Target, an ArsR family DNA-binding transcriptional regulator from Actinomycetes: MATLWALAPSLDATALRSLFGASRAALLGFLGEPLPTVELARRLKVAPSAVSQHLRVLYATGLVTRARGGRHVLYRRSRLGDQLVV

Starting binder, a nanobody of 122 residues: QVQLVESGGGSVQAGGSLRLSCAASGSISSFLATGWYRQAPGKQRELVAAIFRGGITDYADFVKGRFTISRDNAKNTVYLQMNSLKPEDTAVYYCKALLLISRTTYRLGDYWGQGTQVTVSS

This is the structural model for those sequences.
Amino acid sequence: MATLWALAPSLDATALRSLFGASRAALLGFLGEPLPTVELARRLKVAPSAVSQHLRVLYATGLVTRARGGRHVLYRRSRLGDQLVV
Amino acid sequence: QVQLVESGGGSVQAGGSLRLSCAASGSISSFLATGWYRQAPGKQRELVAAIFRGGITDYADFVKGRFTISRDNAKNTVYLQMNSLKPEDTAVYYCKALLLISRTTYRLGDYWGQGTQVTVSS
């Protein structure tokens, strides 16, 4: 079953998926709170390296930020990312 | 309104090269992403390549290193360099862009070009 936001997709979610893809759109959905790569990989059921590649695009585009949270780098939606995930 | 105009299509023999251009009426430095789709007769549009704000690129698996997407912000143009073309690359190629319509409401707009025909003969 898709996530709740996928059951009632906004116009921006469809546009976002058209070039960023479903995995990156899903990552943006998860990143309302700070999360490390390993947790994101667990939720997507893929290797952490695949998540890191997706996060590189999202970070370079300005849709996520990152910070150190203890031993781990934590990712979270930026202000721009928050506005696009409705 | 943003307009996207593709050019550079045409006919080539298999193994040949073409460079597609997508000229934008607005500044492409403000786009979140720009990409190329293609559609062969009787088939659905499929993503070929994308370039994201920040410069990172993605390619569909069928590209297999034959195509390169790039952009020139000064010319407001995104390019698709297509090498080692095959008959199965025959399609109409469309440019697509995602950009913010409003910085205060953060609404996305997606815009398509009119398409340019690529024909690869054996």

The site is largely helical. The target's Ala15, Leu16, Leu19, Phe20, Val57, Leu80 and Leu84 offer nonpolar surface, interspersed with polar groups such as Ser18, Arg24, Thr61 and Gln83. All three CDR loops of the nanobody meet it, as does framework Tyr37. Numbering is sequential along each chain and follows no antibody scheme. Every structure and every verdict on binding here is computed, not measured.

## Lysine at 53

For the binder in complex with the target, R53K is predicted to be affinity-neutral. Arg53, in CDR2, rests on the target's Thr61 and hydrogen-bonds with it, partly through backbone atoms. Lysine keeps only the packing, and the binder's Ile56 loses touch with Ala60. These bonds appear dispensable, but nothing is gained, and the starting sequence remains the working design.

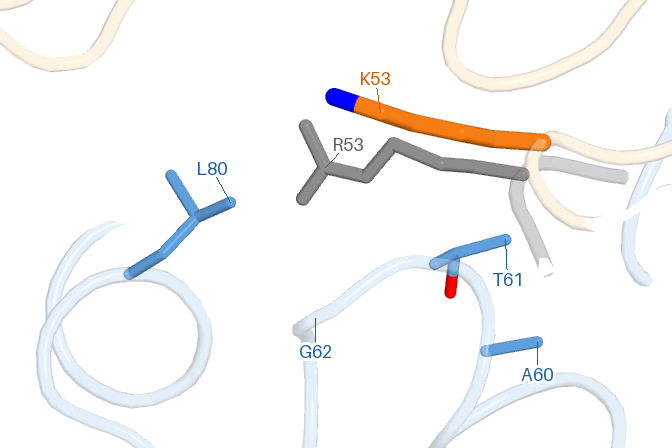
R53K beside the target's Ala60 and Thr61, with the old side chain gray, the new one orange and target residues blue. Throughout, dashed lines are the polar contacts of just the one model drawn; some don't hold up in repeat predictions, and the text doesn't count them.

## Threonine at 53

With R53T introduced, predicted affinity falls sharply, and no reliable pose emerges. Since lysine is tolerated, the position probably needs a long side chain, a positive charge or both. Short, branched threonine supplies neither, and Arg53 stays.

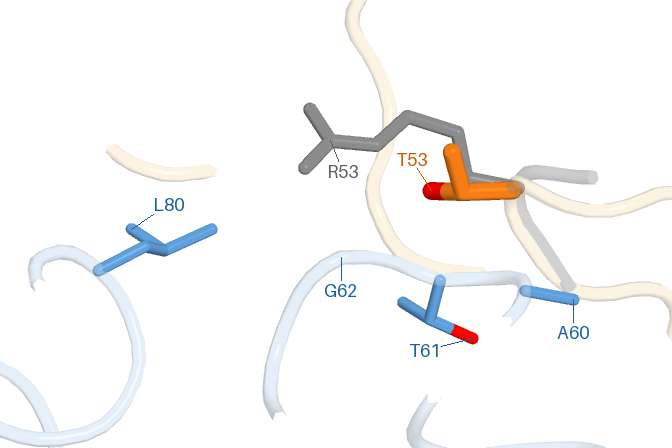
R53T near the target's Ala60 and Thr61, overlaid on the earlier pose.

## Glutamine at 58

D58Q, placed in the working design, shifts modelled binding very unfavorably. Asp58 of CDR2 forms a salt bridge with the target's Arg24. Glutamine can hydrogen-bond but has no charge, which may be why the variant finds no convincing placement. Aspartate is retained.

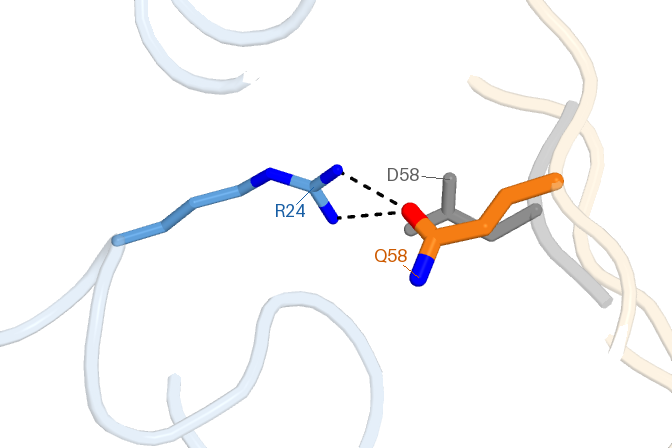
D58Q with the target's Arg24.

## Methionine at 33

Relative to the working design, A33M makes the predicted interaction far weaker, leaving the pose uncertain. Ala33 in CDR1 lies against the target's Leu19 and Phe20. Methionine suits that greasy surface chemically, so the likely obstacle is lack of room. Alanine stays.

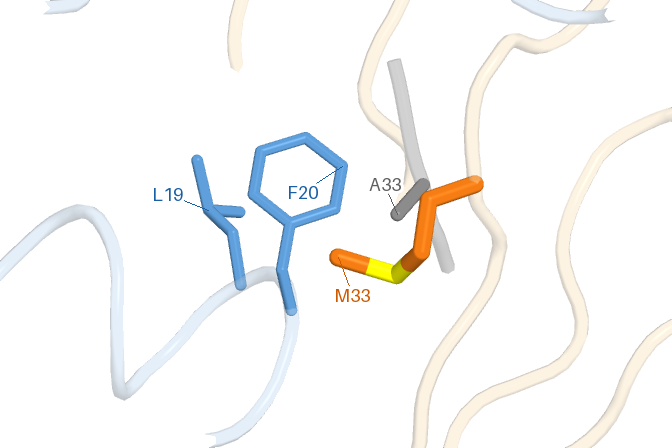
A33M with the target's Leu19 and Phe20.

## Tryptophan at 34, leucine at 52

Modelling suggests that with T34W and F52L the binder loses much of its affinity, along with any dependable pose. Thr34 in CDR1 only grazes the target's Leu19, whereas Phe52 in CDR2 covers Leu19, Phe20 and Val57. Tryptophan could crowd the loop, and leucine gives up a broad aromatic face. Either could be responsible, and both are dropped.

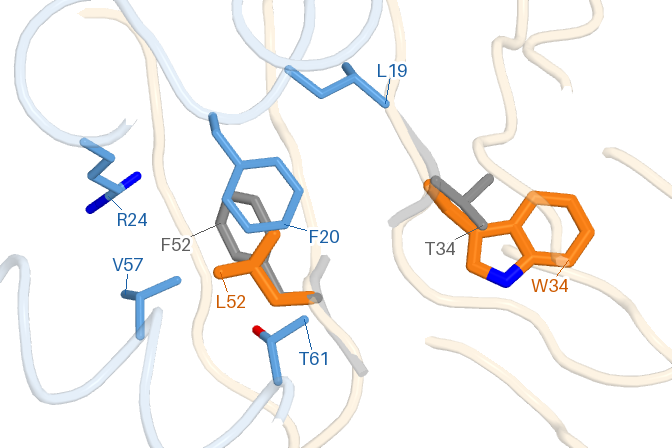
T34W and F52L near the target's Leu19, Phe20 and Val57, overlaid on the earlier pose.

## Valine at 34

T34V: a better binder, by prediction. Valine replaces threonine's hydroxyl with a methyl and still only brushes the target's Leu19, but the pose shifts. The binder's Tyr37 trades its hydrogen bond to the Ser18 backbone for bonds to the Ser18 side chain and Leu19 backbone, and Leu98 reaches Leu16. Arg53 loses a bond to the Thr61 backbone, and Ile56 leaves Ala60. The benefit seems indirect, a matter of how the nanobody sits. Val34 enters the working design.

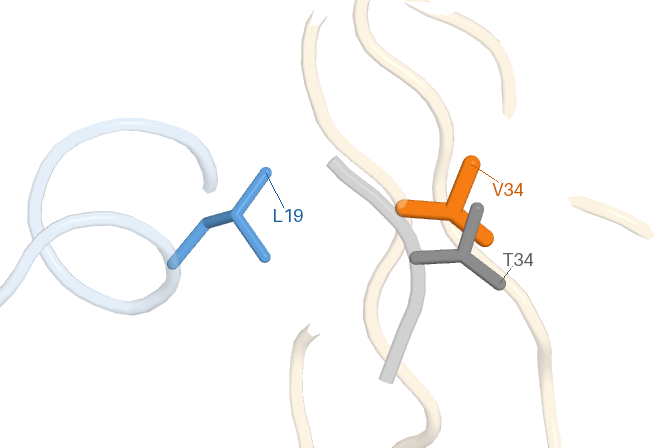
T34V with the target's Leu19.

## Valine at 100

The L100V variant is computed to be affinity-neutral. Either side chain at this CDR3 position touches the target's Leu80, so the extra length of leucine seems unnecessary. The pose moves again: the binder's Tyr37 returns to the Ser18 backbone, Leu32 meets Phe20, and Tyr106 leaves Arg79. With no net gain, Leu100 remains.

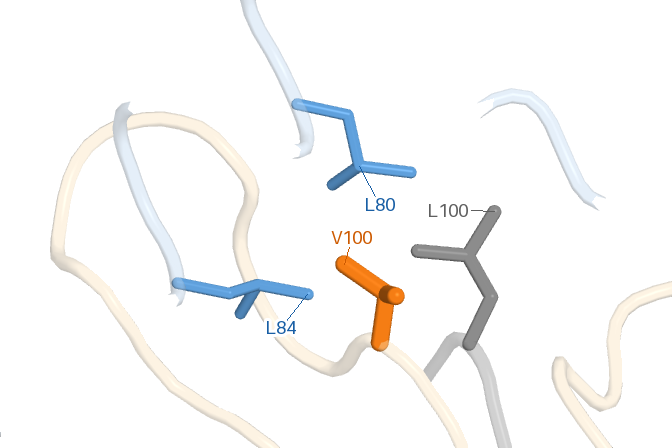
L100V near the target's Leu80 and Leu84, with the old binder overlaid on the new pose.

## Proline at 35, histidine at 108

With G35P and L108H introduced, expected affinity drops steeply and the complex cannot be placed with confidence. Gly35 in CDR1 skims the target's Leu19, while Leu108 in CDR3 now lies against Leu80, Gln83 and Leu84. Proline may distort the backbone, and histidine brings polarity to a leucine-rich patch. The effects cannot be separated, and neither change is kept.

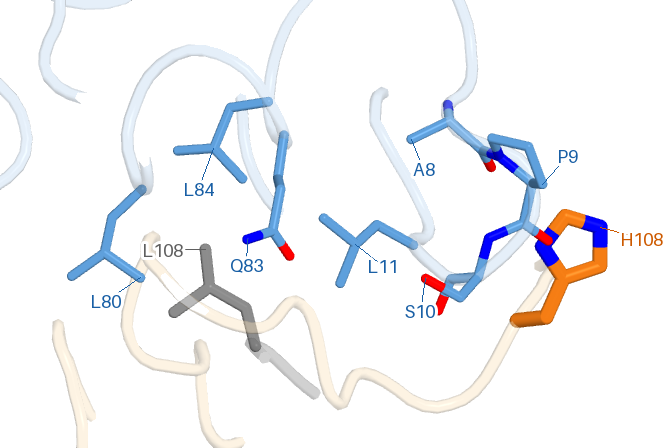
L108H near the target's Leu80, Gln83 and Leu84, overlaid on the earlier pose.

## Phenylalanine at 110

In the working design, D110F shifts predicted binding favorably. Asp110 of CDR3 touches the target's Leu11, Asp12 and Leu16, and its hydrogen bond to the Asp12 backbone comes with two negative charges close together. Phenylalanine instead settles on Ala15, Leu16 and Leu19, although the binder's Leu98 loses Leu16. Relieving repulsion and covering nonpolar surface probably both help. Phe110 is carried forward.

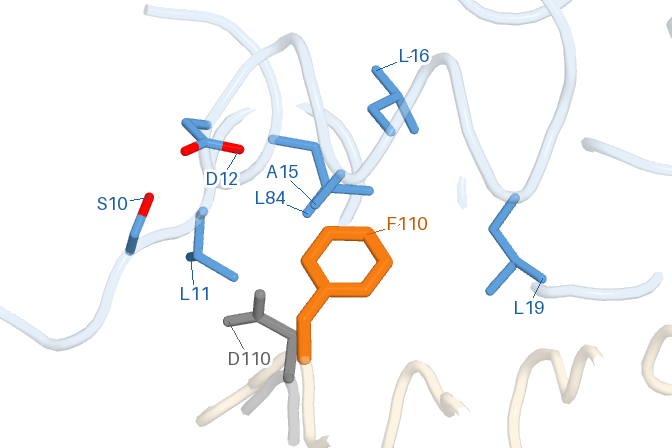
D110F among the target's Asp12, Ala15, Leu16 and Leu19.

## Tyrosine at 52, glycine at 106

Relative to the working design, F52Y with Y106G makes the modelled interaction neither stronger nor weaker. Tyr52 preserves the ring's packing on the target's Phe20, Val57 and Thr61, and adds hydrogen bonds to Arg24 and the Leu19 backbone. In CDR3, Gly106 keeps a backbone bond to Gln83 but gives up tyrosine's packing on Arg79 and Leu80. Elsewhere, the binder's Phe110 gains Leu84, Tyr111 gains Pro9, and Tyr37 loses its bond to Ser18. Gains and losses may cancel, and the pair is not adopted.

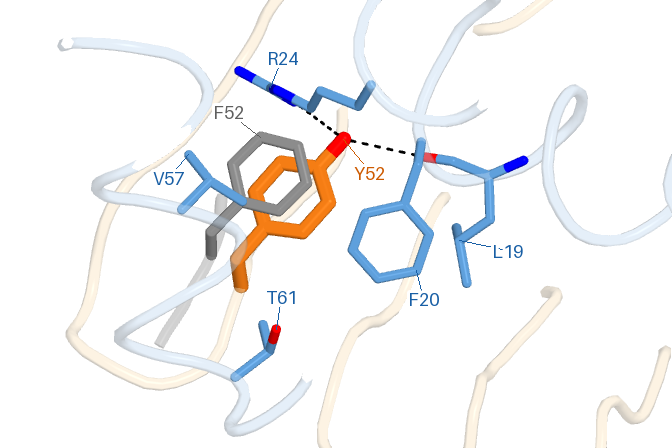
F52Y among the target's Leu19, Phe20, Arg24, Val57 and Thr61.

## Methionine at 98

Modelling suggests that upon L98M the binder loses affinity. Leu98 in CDR3 spans the target's Phe20 and Leu84. Methionine keeps Phe20 but reaches Leu63 in place of Leu84, while the binder's Phe110 moves from Leu16 to Leu84. Branched leucine may fill this space better than a flexible chain, though the contacts alone do not settle it. Leu98 stays.

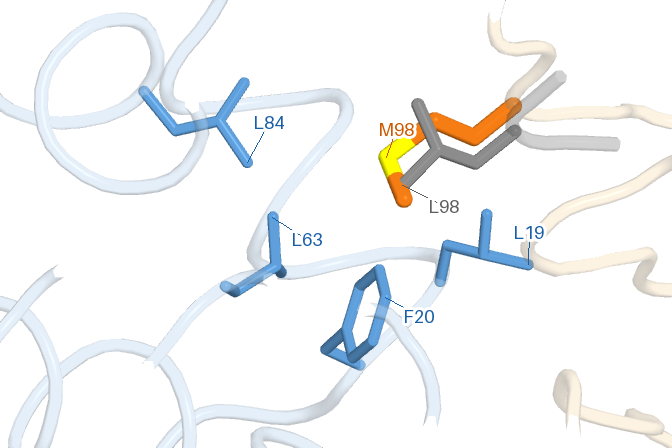
L98M among the target's Phe20, Leu63 and Leu84.

## Tyrosine at 35

G35Y: a much worse predicted binder, with no trustworthy pose. Glycine makes only glancing contact with the target's Leu19, yet this need not mean there is space to fill. A large ring probably collides with the target or neighboring binder residues. Gly35 is retained.

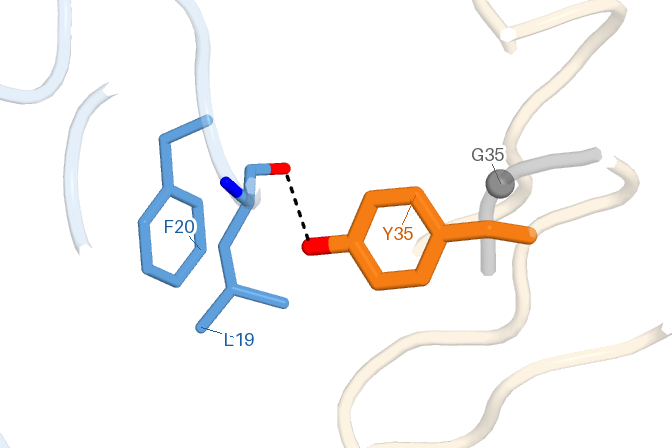
G35Y with the target's Leu19 and Phe20.

## Lysine at 52

For the complex, F52K is a strongly affinity-reducing change in the model, and the binding mode becomes unclear. Phe52 rests on the target's Phe20, Val57 and Thr61. Lysine would remove the ring and put a positive charge on mostly nonpolar surface near Arg24. Phenylalanine stays.

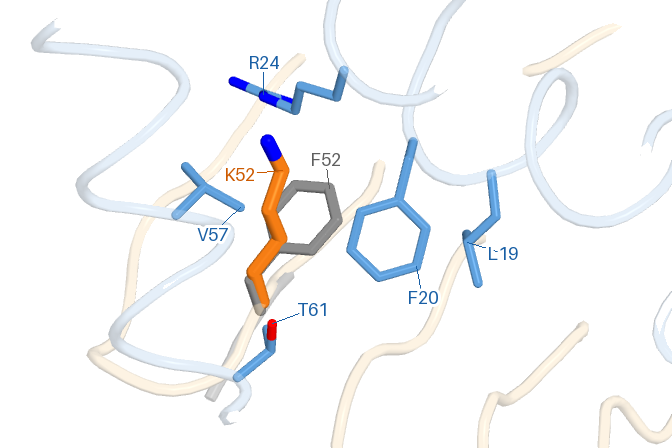
F52K near the target's Phe20, Arg24 and Val57, overlaid on the earlier pose.

## Lysine at 56, methionine at 108

With I56K and L108M introduced, computed affinity falls a long way, and no credible pose is found. The binder's Ile56, in CDR2, lies on the target's Arg56 and Val57, where lysine could meet charge repulsion. Methionine might fit Leu80, Gln83 and Leu84 less snugly than Leu108 does. Neither change is isolated, and both are discarded.

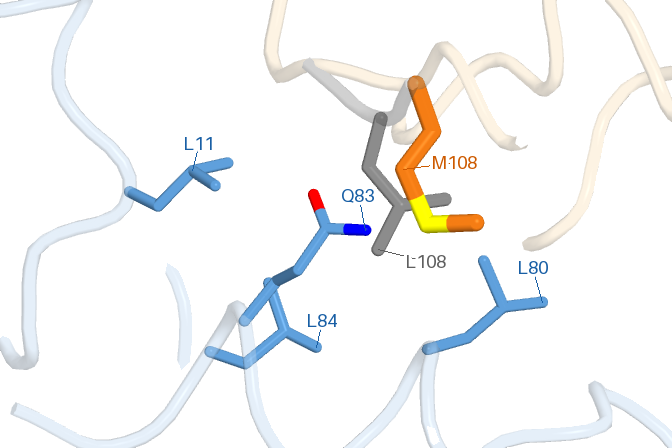
L108M near the target's Leu80, Gln83 and Leu84, overlaid on the earlier pose.

## Phenylalanine at 56, glutamate at 106

Together, I56F and Y106E shift predicted binding favorably. The binder's Phe56 keeps isoleucine's contacts with the target's Arg56 and Val57 and extends to Ala60. Glu106 retains packing on Leu80 and the backbone bond to Gln83, but loses tyrosine's contact with Arg79 and forms no salt bridge to it. The ring's wider coverage is a plausible cause, but the credit belongs to the pair, and both join the working design.

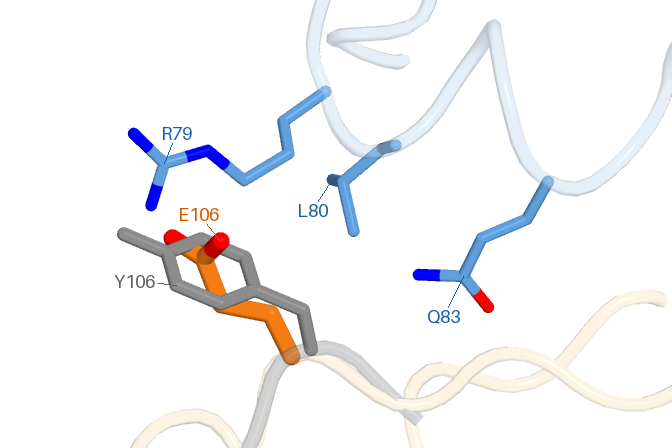
Y106E with the target's Arg79, Leu80 and Gln83.

## Threonine at 107

Relative to the working design, R107T leaves the expected strength of the interaction about the same. Arg107 in CDR3 scarcely meets the target's Gln83, and threonine makes no lasting contact. Neighboring Leu108 loses its backbone bond to Gln83 at no evident cost. The position looks peripheral, and arginine remains.

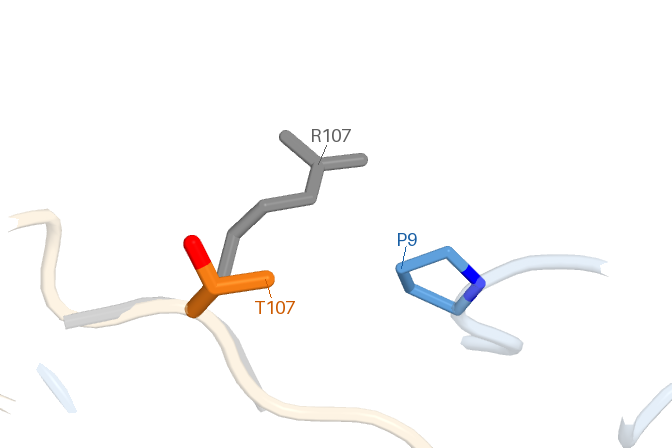
R107T with the target's Pro9, the old binder overlaid on the new pose.

## Lysine at 32

Modelling suggests that upon L32K the binder retains its affinity. Leu32 in CDR1 lightly touches the target's Thr61 and Leu63, whereas lysine hydrogen-bonds to the Thr61 backbone. Such a bond may do little more than replace one to water. The change is not kept.

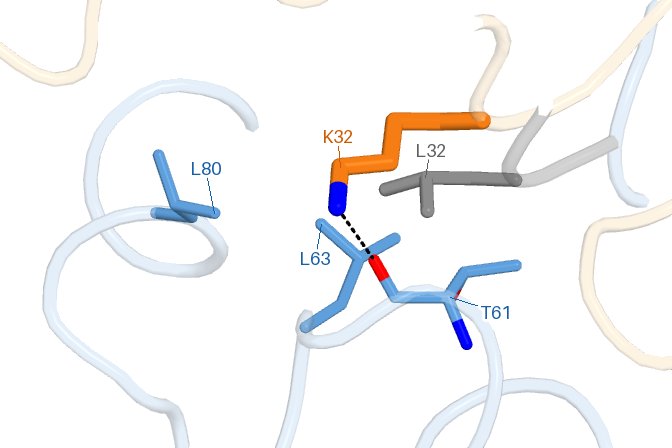
L32K near the target's Thr61 and Leu63.

## What the target favors

The best design carries T34V, I56F, Y106E and D110F. It has a confidently modelled interface and is predicted to bind far better than the starting nanobody.

Final sequence: QVQLVESGGGSVQAGGSLRLSCAASGSISSFLAVGWYRQAPGKQRELVAAIFRGGFTDYADFVKGRFTISRDNAKNTVYLQMNSLKPEDTAVYYCKALLLISRTTERLGFYWGQGTQVTVSS

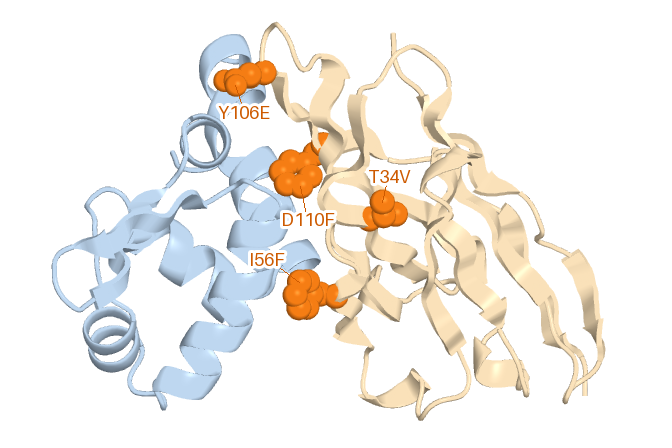
The final complex, with the target pale blue, the binder pale orange and the side chains that differ from the start as orange spheres.

The predictions favor close-fitting nonpolar side chains over the target's helices. The binder's Ala33 suits Leu19 and Phe20, an aromatic ring at 52 suits Phe20, Val57 and Thr61, and leucines at 98 and 108 flank Leu84. Phenylalanine at 110, finally resting on Ala15 and Leu84, is preferred to aspartate, and valine at 34 to threonine. Phe56 and Glu106 are supported only as a pair.

Among the binder's polar residues, the models favor an acid at 58 facing the target's Arg24 and a long, basic side chain at 53 over Thr61, while Tyr37 hydrogen-bonds to Ser18 and the Leu19 backbone. Positions 32, 100 and 107 tolerate the alternatives tried. The predictions argue against bulk at 33 or 35, lysine at 52, threonine at 53, methionine at 98 and loss of the charge at 58, and an added hydrogen bond alone does not promise improvement.